The target is methionyl-tRNA formyltransferase from Bacteria, possibly just one domain of it, and the binder is a 63-residue minibinder.

Target sequence: MQPDTGVTYAPRLTSEDGRIDWTQNATTIDRQIRALTPWPGTFTTLEDGTVIKIGGGIPLPGNPIAQQPGTVVDDQLTVACATGCIRLTRLQRPGRGMMEADAFLRGQPLPVGTCLGSPAPDSTP

Starting binder sequence: GEEEITEENFQQFRKNFLDILEEIERDMKSNDEERRKQSKKDYKIFLERFEKIRNRFLKQQNQ

The structures here are computed and so are the binding outcomes; nothing below has been measured, so read every effect as an inference.

The first variant carries two substitutions, Asn16 to Ser in the binder's helix 1 and Gln38 to Asn in helix 2. Predicted effect on affinity: beneficial, so this becomes the current lead. Asn16 rests against the target's Ala35 and its side chain hydrogen-bonds to the backbone of target Thr37; Ser16 keeps only light contact there. Gln38 bonds to target Asn25 and Thr28, while Asn38 keeps just Asn25. Binder Ser39 picks up a hydrogen bond to target Arg31. That may offset some of the loss, but on contacts alone the gain isn't really explained.

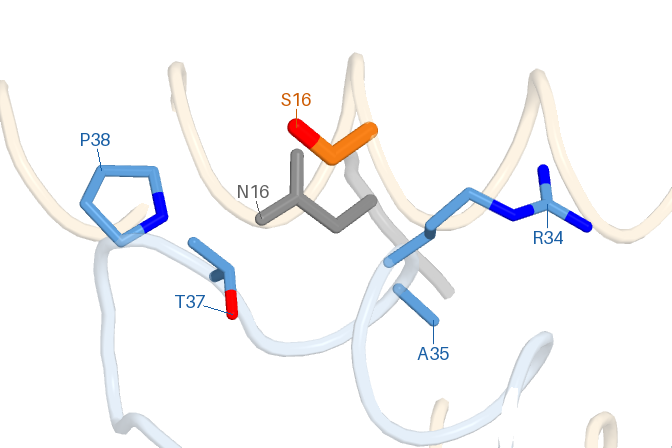
Close-up of Asn16 to Ser, with the old side chain gray, the new one orange, and target residues Arg34, Ala35, Thr37 and Pro38 in blue. Dashes in these pictures mark polar contacts in a single prediction; some don't hold up in repeat predictions, and the text doesn't count them.

Next, Phe17 to Asp in helix 1 together with Phe46 to Met in helix 2. Under this pair, binding to the target is predicted to be far worse, and the current lead stays. Phe17 sits against target Ala35 and Leu36, and Phe46 covers Arg31, Gln32 and Ala35. Asp17 and Met46 each keep only a slight touch on Ala35. A charged side chain is a poor match for a nonpolar patch, which probably hurts at 17, but the pair can't be split to say how much each change costs.

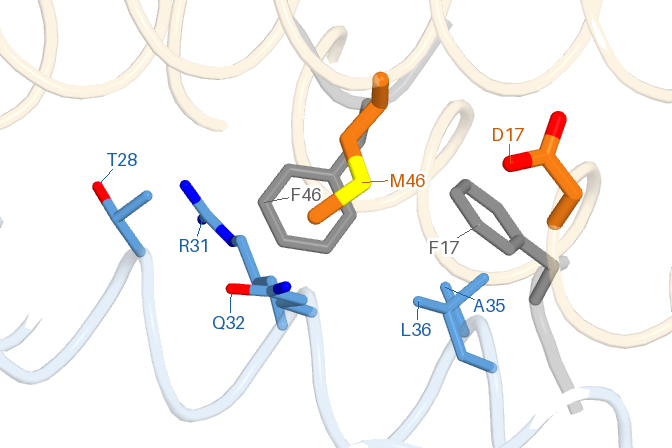
Close-up of Phe17 to Asp and Phe46 to Met, with target residues Thr28, Arg31, Gln32, Ala35 and Leu36.

Now Lys52 to Met and Arg56 to Lys, both in helix 2. Once these are in the sequence, affinity is expected to be about unchanged, and the lead isn't replaced. Lys52 forms a salt bridge with target Asp17, which Met52 can't do. Arg56 lies on target Thr14, whereas Lys56 reaches Pro11 and Arg12, with its side chain hydrogen-bonding to the backbone of Arg12. Binder Ile53 also moves from target Trp39 to Leu13. The new contacts may roughly pay for the lost charge pair.

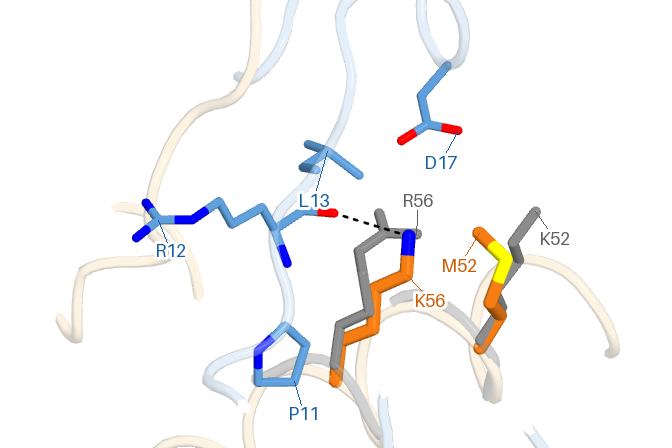
Close-up of Lys52 to Met and Arg56 to Lys, with the old binder laid onto the new pose and target residues Pro11, Arg12, Leu13 and Asp17.

Arg49 to Val, in helix 2, is a single substitution. Taken alone, this variant may well bind the target more tightly than the current lead, according to the prediction, and it takes over as the lead. Arg49 only grazes target Gln32 and makes no charge pair, so there is little to lose. Val49 settles against target Asp17 instead. A compact nonpolar side chain apparently fits this spot better than a long charged one that has no partner.

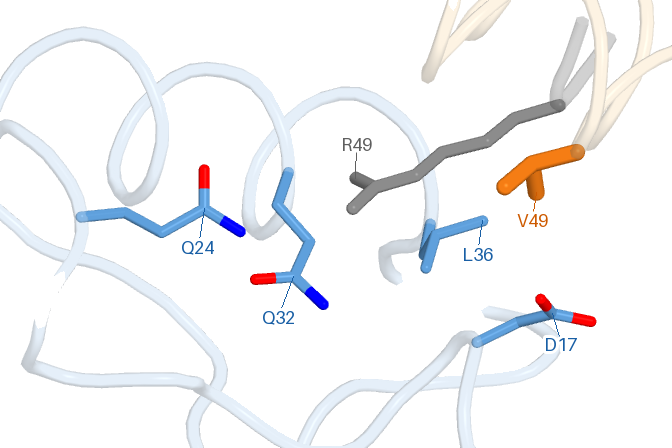
Close-up of Arg49 to Val, with target residues Asp17, Gln24, Gln32 and Leu36.

The next variant pairs Glu3 to Val, in the N-terminal loop, with Asn9 to Phe, at the start of helix 1. Predicted effect on affinity: strongly detrimental, so the lead carries on unchanged. Glu3 touches target Pro11; Val3 finds no lasting partner. Phe9 still lies against target Trp39, as Asn9 did, but the whole pose shifts. Binder Gln12 leaves target Pro38, and Ser39 loses its hydrogen bond to Arg31. More aromatic surface beside a Trp sounds attractive, yet here it comes with a disturbed interface. Which substitution is to blame is open.

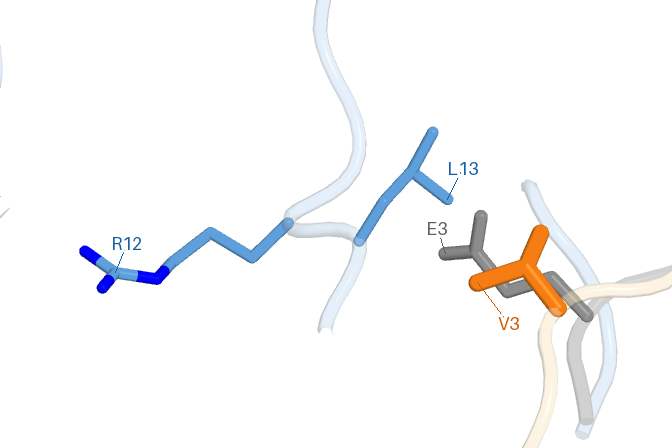
Close-up of Glu3 to Val, with the old binder laid onto the new pose and target residues Arg12 and Leu13.

Then Glu23 to Lys in helix 1 with Asp42 to Ile in helix 2. Under these two, binding to the target is predicted to be far worse, and the lead stays put. Glu23 forms salt bridges with target Arg31 and Arg34. Asp42 pairs with Arg31 too, and also contacts and hydrogen-bonds to Thr28. The variant gives no dependable placement on the target, so there are no new contacts to read. The likely reason is charge: Lys puts a positive group near two arginines, and Ile removes a negative one.

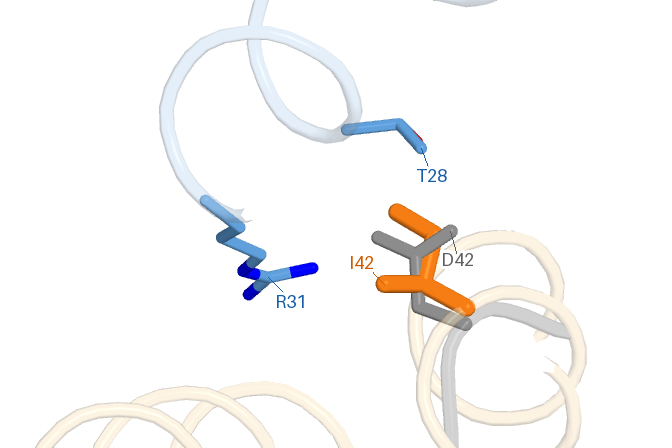
Close-up of Asp42 to Ile, with the variant laid onto the earlier design's pose and target residues Thr28 and Arg31.

Phe13 to Met, in helix 1, comes next, along with Asp42 to Gln in helix 2. Once both are in the sequence, affinity is predicted to be about the same, and the lead is kept. Met13 holds on to target Trp39 but gives up Leu36. Gln42 trades the salt bridge for hydrogen bonds to target Thr27, Thr28 and Arg31. The pose shifts: Ser16 gains Ala35, while Asn38 loses Asn25 and Ser39 loses Arg31. So a neutral polar side chain seems able to do much of Asp42's work.

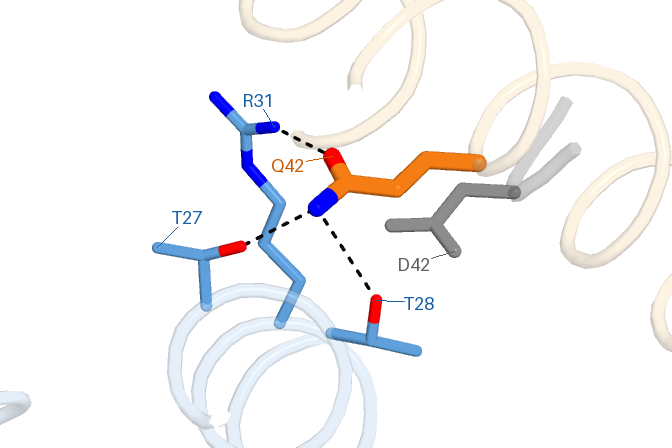
Close-up of Asp42 to Gln, with target residues Thr27, Thr28 and Arg31.

Another helix 1 pair: Phe17 to Tyr and Ile24 to Val. Taken together, this variant may well bind the target about as tightly as the current lead, by prediction, so the lead doesn't change. Tyr17 stays on target Ala35 and Leu36 just as Phe17 does, and Val24 stays on Arg31 like Ile24. The side chain of binder Gln12 adds a hydrogen bond to the backbone of Trp39. Both swaps largely preserve size and shape, which fits the flat result.

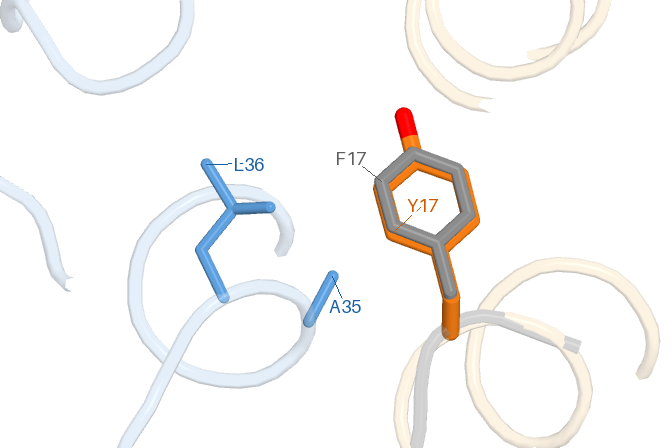
Close-up of Phe17 to Tyr, with target residues Ala35 and Leu36.

Phe17 to Ile is paired here with Asp19 to Ala, also in helix 1. Predicted effect on affinity: beneficial, and this variant becomes the current lead. Ile17 keeps target Ala35 but lets go of Leu36. Position 19 has no lasting target contact before or after. Around them, Ser16 now rests on Ala35, and Gln12 hydrogen-bonds to the backbone of Trp39. A smaller nonpolar side chain at 17 may let its neighbors sit closer, but the Asp19 change could contribute too, and the contacts don't separate them.

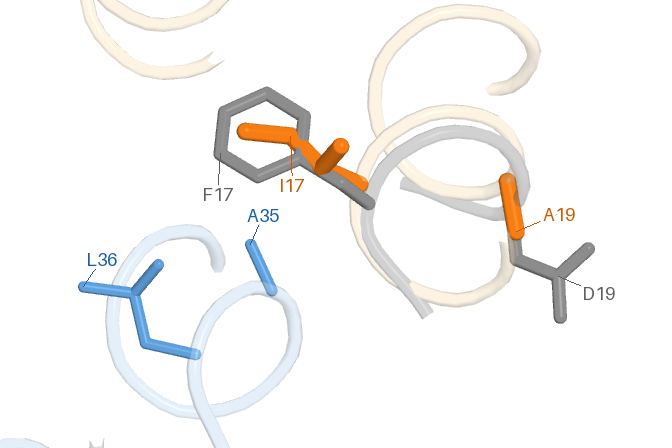
Close-up of Phe17 to Ile and Asp19 to Ala, with target residues Ala35 and Leu36.

Asn9 to Tyr and Glu23 to Asp, both in helix 1, are tried together. Under this pair, binding to the target is predicted to be worse, and the lead stands. Tyr9 remains on target Trp39 and its side chain adds a hydrogen bond to that residue's backbone, but Gln12 loses its own bond there. Asp23 only just reaches Arg31 and Arg34, where Glu23 has salt bridges. Asp is shorter than Glu, so weaker charge pairing is a plausible part of the cost.

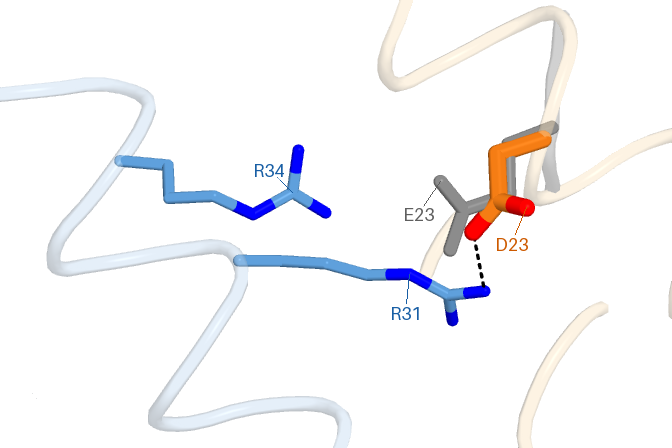
Close-up of Glu23 to Asp, with the old binder laid onto the new pose and target residues Arg31 and Arg34.

Next up, Glu2 to Tyr in the N-terminal loop and Ile20 to Tyr in helix 1. Once these are in the sequence, affinity is expected to be far lower, so the lead is retained. Glu2 has no lasting target contact, while Ile20 sits on target Arg31, Arg34 and Ala35. The model can't settle on a reliable position for this variant, so what the tyrosines touch is unknown. Tyr is bulkier than Ile, and crowding at 20 is one reasonable guess.

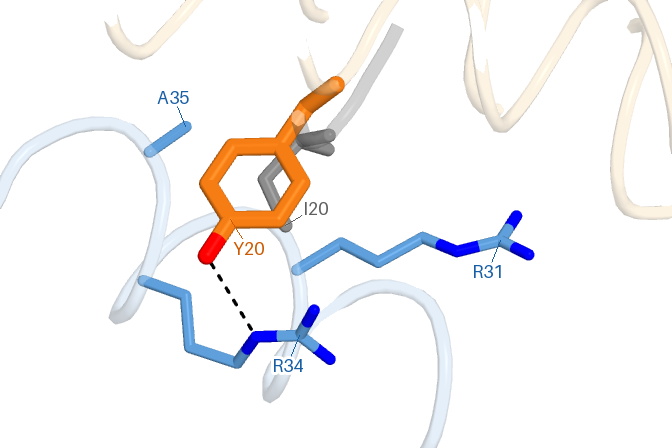
Close-up of Ile20 to Tyr, with target residues Arg31, Arg34 and Ala35.

Ser16 to Asn and Asn38 to Gln put the starting residues back at both positions. Taken as a pair, this variant may well bind the target as tightly as the current lead, again by prediction, and the lead is unchanged. Asn16 regains the side-chain hydrogen bond to the backbone of target Thr37 and stays on Ala35. Gln38 bonds to both Asn25 and Thr28. Gln12 loses its bond to Trp39's backbone, which may balance the books. In this background, either pair of polar residues seems to serve.

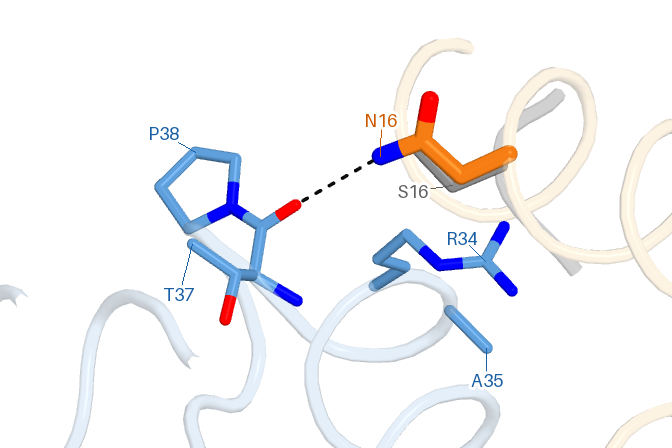
Close-up of Ser16 to Asn, with target residues Arg34, Ala35, Thr37 and Pro38.

Now Glu2 to Asp in the loop and Asn9 to Gln in helix 1. Predicted effect on affinity: none to speak of, and the lead stays. Position 2 has no lasting target contact with either residue. Gln9 lies against target Trp39 as Asn9 does. Both substitutions keep the chemical character of the original, so a flat result is unsurprising.

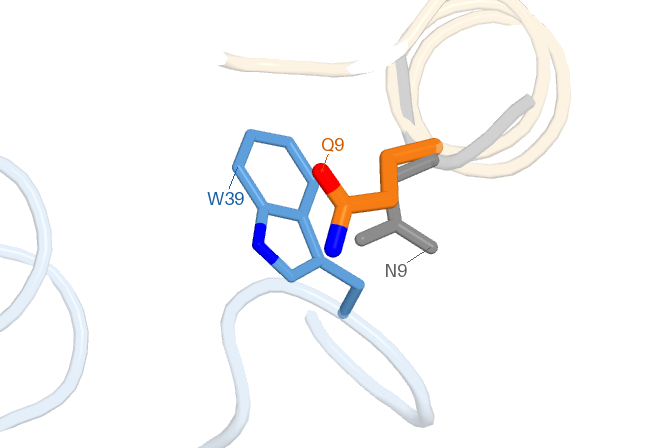
Close-up of Asn9 to Gln, with target residue Trp39.

Glu2 to Thr is tested by itself. Under it, binding to the target is predicted to be essentially unaffected, and the lead is kept. Neither Glu2 nor Thr2 has a steady partner on the target, so losing the charge apparently costs nothing.

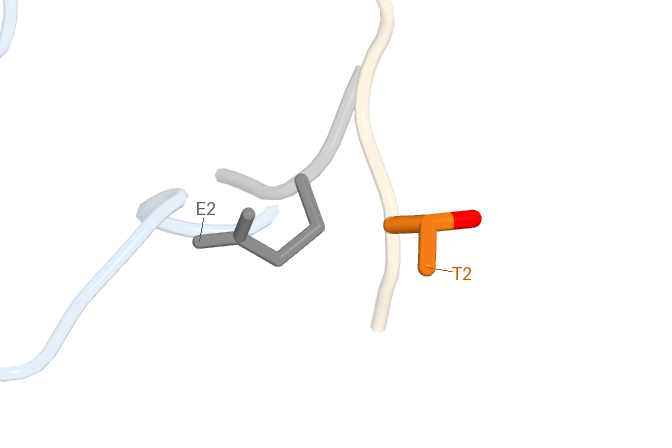
Close-up of Glu2 to Thr, with the old binder laid onto the new pose and no target residue close enough to be drawn.

Glu23 to Asp returns, this time with Ile53 to Pro in helix 2. Once both are in the sequence, affinity is predicted to be far lower, and the lead holds. Asp23 keeps the salt bridges to target Arg31 and Arg34 in this pose. Pro53 leaves Trp39 and Pro40 for Leu13, while Ile17 loses Ala35 and Val49 loses Asp17. Proline disrupts helices, so it is the likelier culprit, though the pair doesn't prove it.

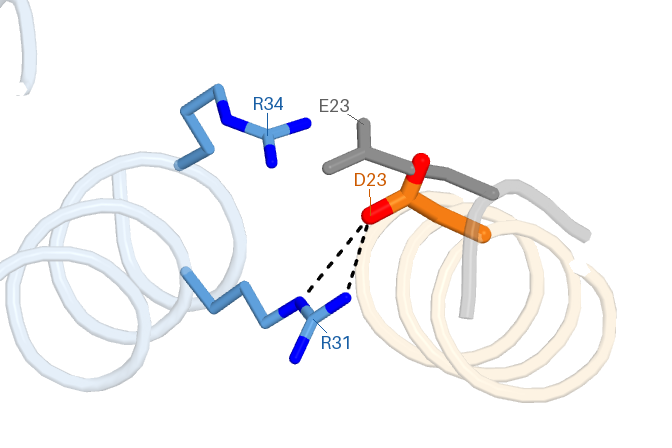
Close-up of Glu23 to Asp, with target residues Arg31 and Arg34.

Gln12 to Ala and Asp27 to Gly, both in helix 1, follow. Taken together, this variant may well bind the target as tightly as the current lead, in the model's estimate, and the lead is unchanged. That is surprising: Gln12 touches target Pro38 and bonds to Trp39's backbone, Asp27 has a salt bridge with Arg31, and neither replacement has a steady contact. Glu23 and Asp42 still face Arg31, which may cushion the loss of Asp27, but the contacts don't fully explain the result.

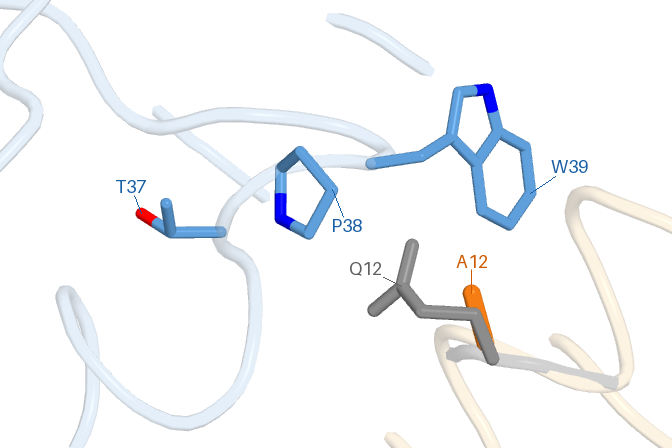
Close-up of Gln12 to Ala, with target residues Thr37, Pro38 and Trp39.

Ile20 to Val, in helix 1, is a lone substitution. Predicted effect on affinity: about none, so the lead is not replaced. Val20 covers the same target residues as Ile20, namely Arg31, Arg34 and Ala35, although Gln12 loses its bond to Trp39's backbone. One slightly smaller aliphatic side chain standing in for another seems to be enough here.

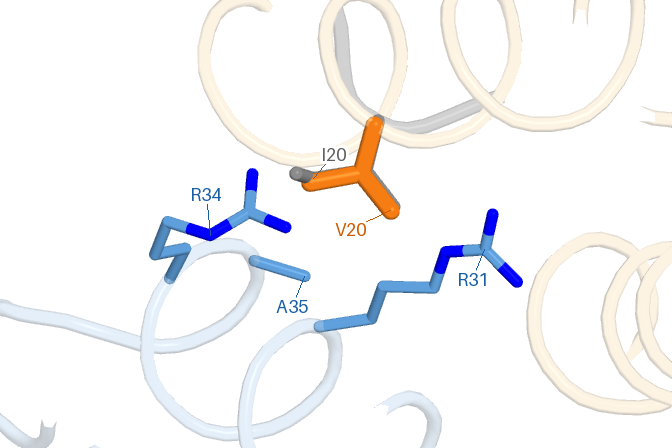
Close-up of Ile20 to Val, with target residues Arg31, Arg34 and Ala35.

The best design overall is therefore the one with Ser16, Ile17, Ala19, Asn38 and Val49, and it is predicted to bind far better than the starting design.

Final binder sequence: GEEEITEENFQQFRKSILAILEEIERDMKSNDEERRKNSKKDYKIFLEVFEKIRNRFLKQQNQ

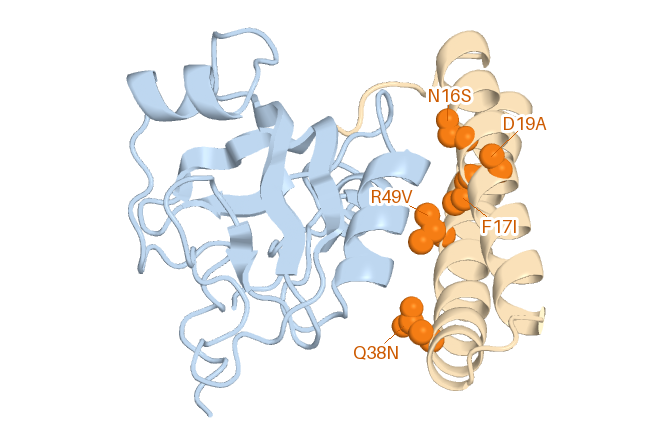
The whole final complex, target pale blue and binder pale orange, with the side chains that differ from the start as orange spheres.

So what does this target want? The predictions favor a binder that answers Arg31 and Arg34 with acidic or polar side chains. Keep Glu at 23, since shortening it to Asp or reversing its charge appears only in losing pairs. At 42, Asp or Gln looks workable, but Ile is a risk. Asp27 seems expendable, as does Gln12.

Around Ala35 and Leu36, nonpolar side chains suit best. Ile at 17 is in the best design and Tyr is tolerated, but avoid Asp. Ile or Val works at 20; Tyr there is suspect, particularly as other changes at its partner position, 2, look harmless. Keep Phe46, because its one replacement came in a badly losing pair. Near Trp39, Phe or Met serves at 13 and Asn or Gln at 9, while both aromatic swaps at 9 sit in losing pairs. Ile53 is worth keeping, and proline there is best avoided.

By Asp17, Val49 is the clearest single gain, and the Lys52 salt bridge looks replaceable when 56 changes too. Small polar residues are fine at 16 and 38. Most of these substitutions were tested in pairs, so treat the blame for any one residue as provisional.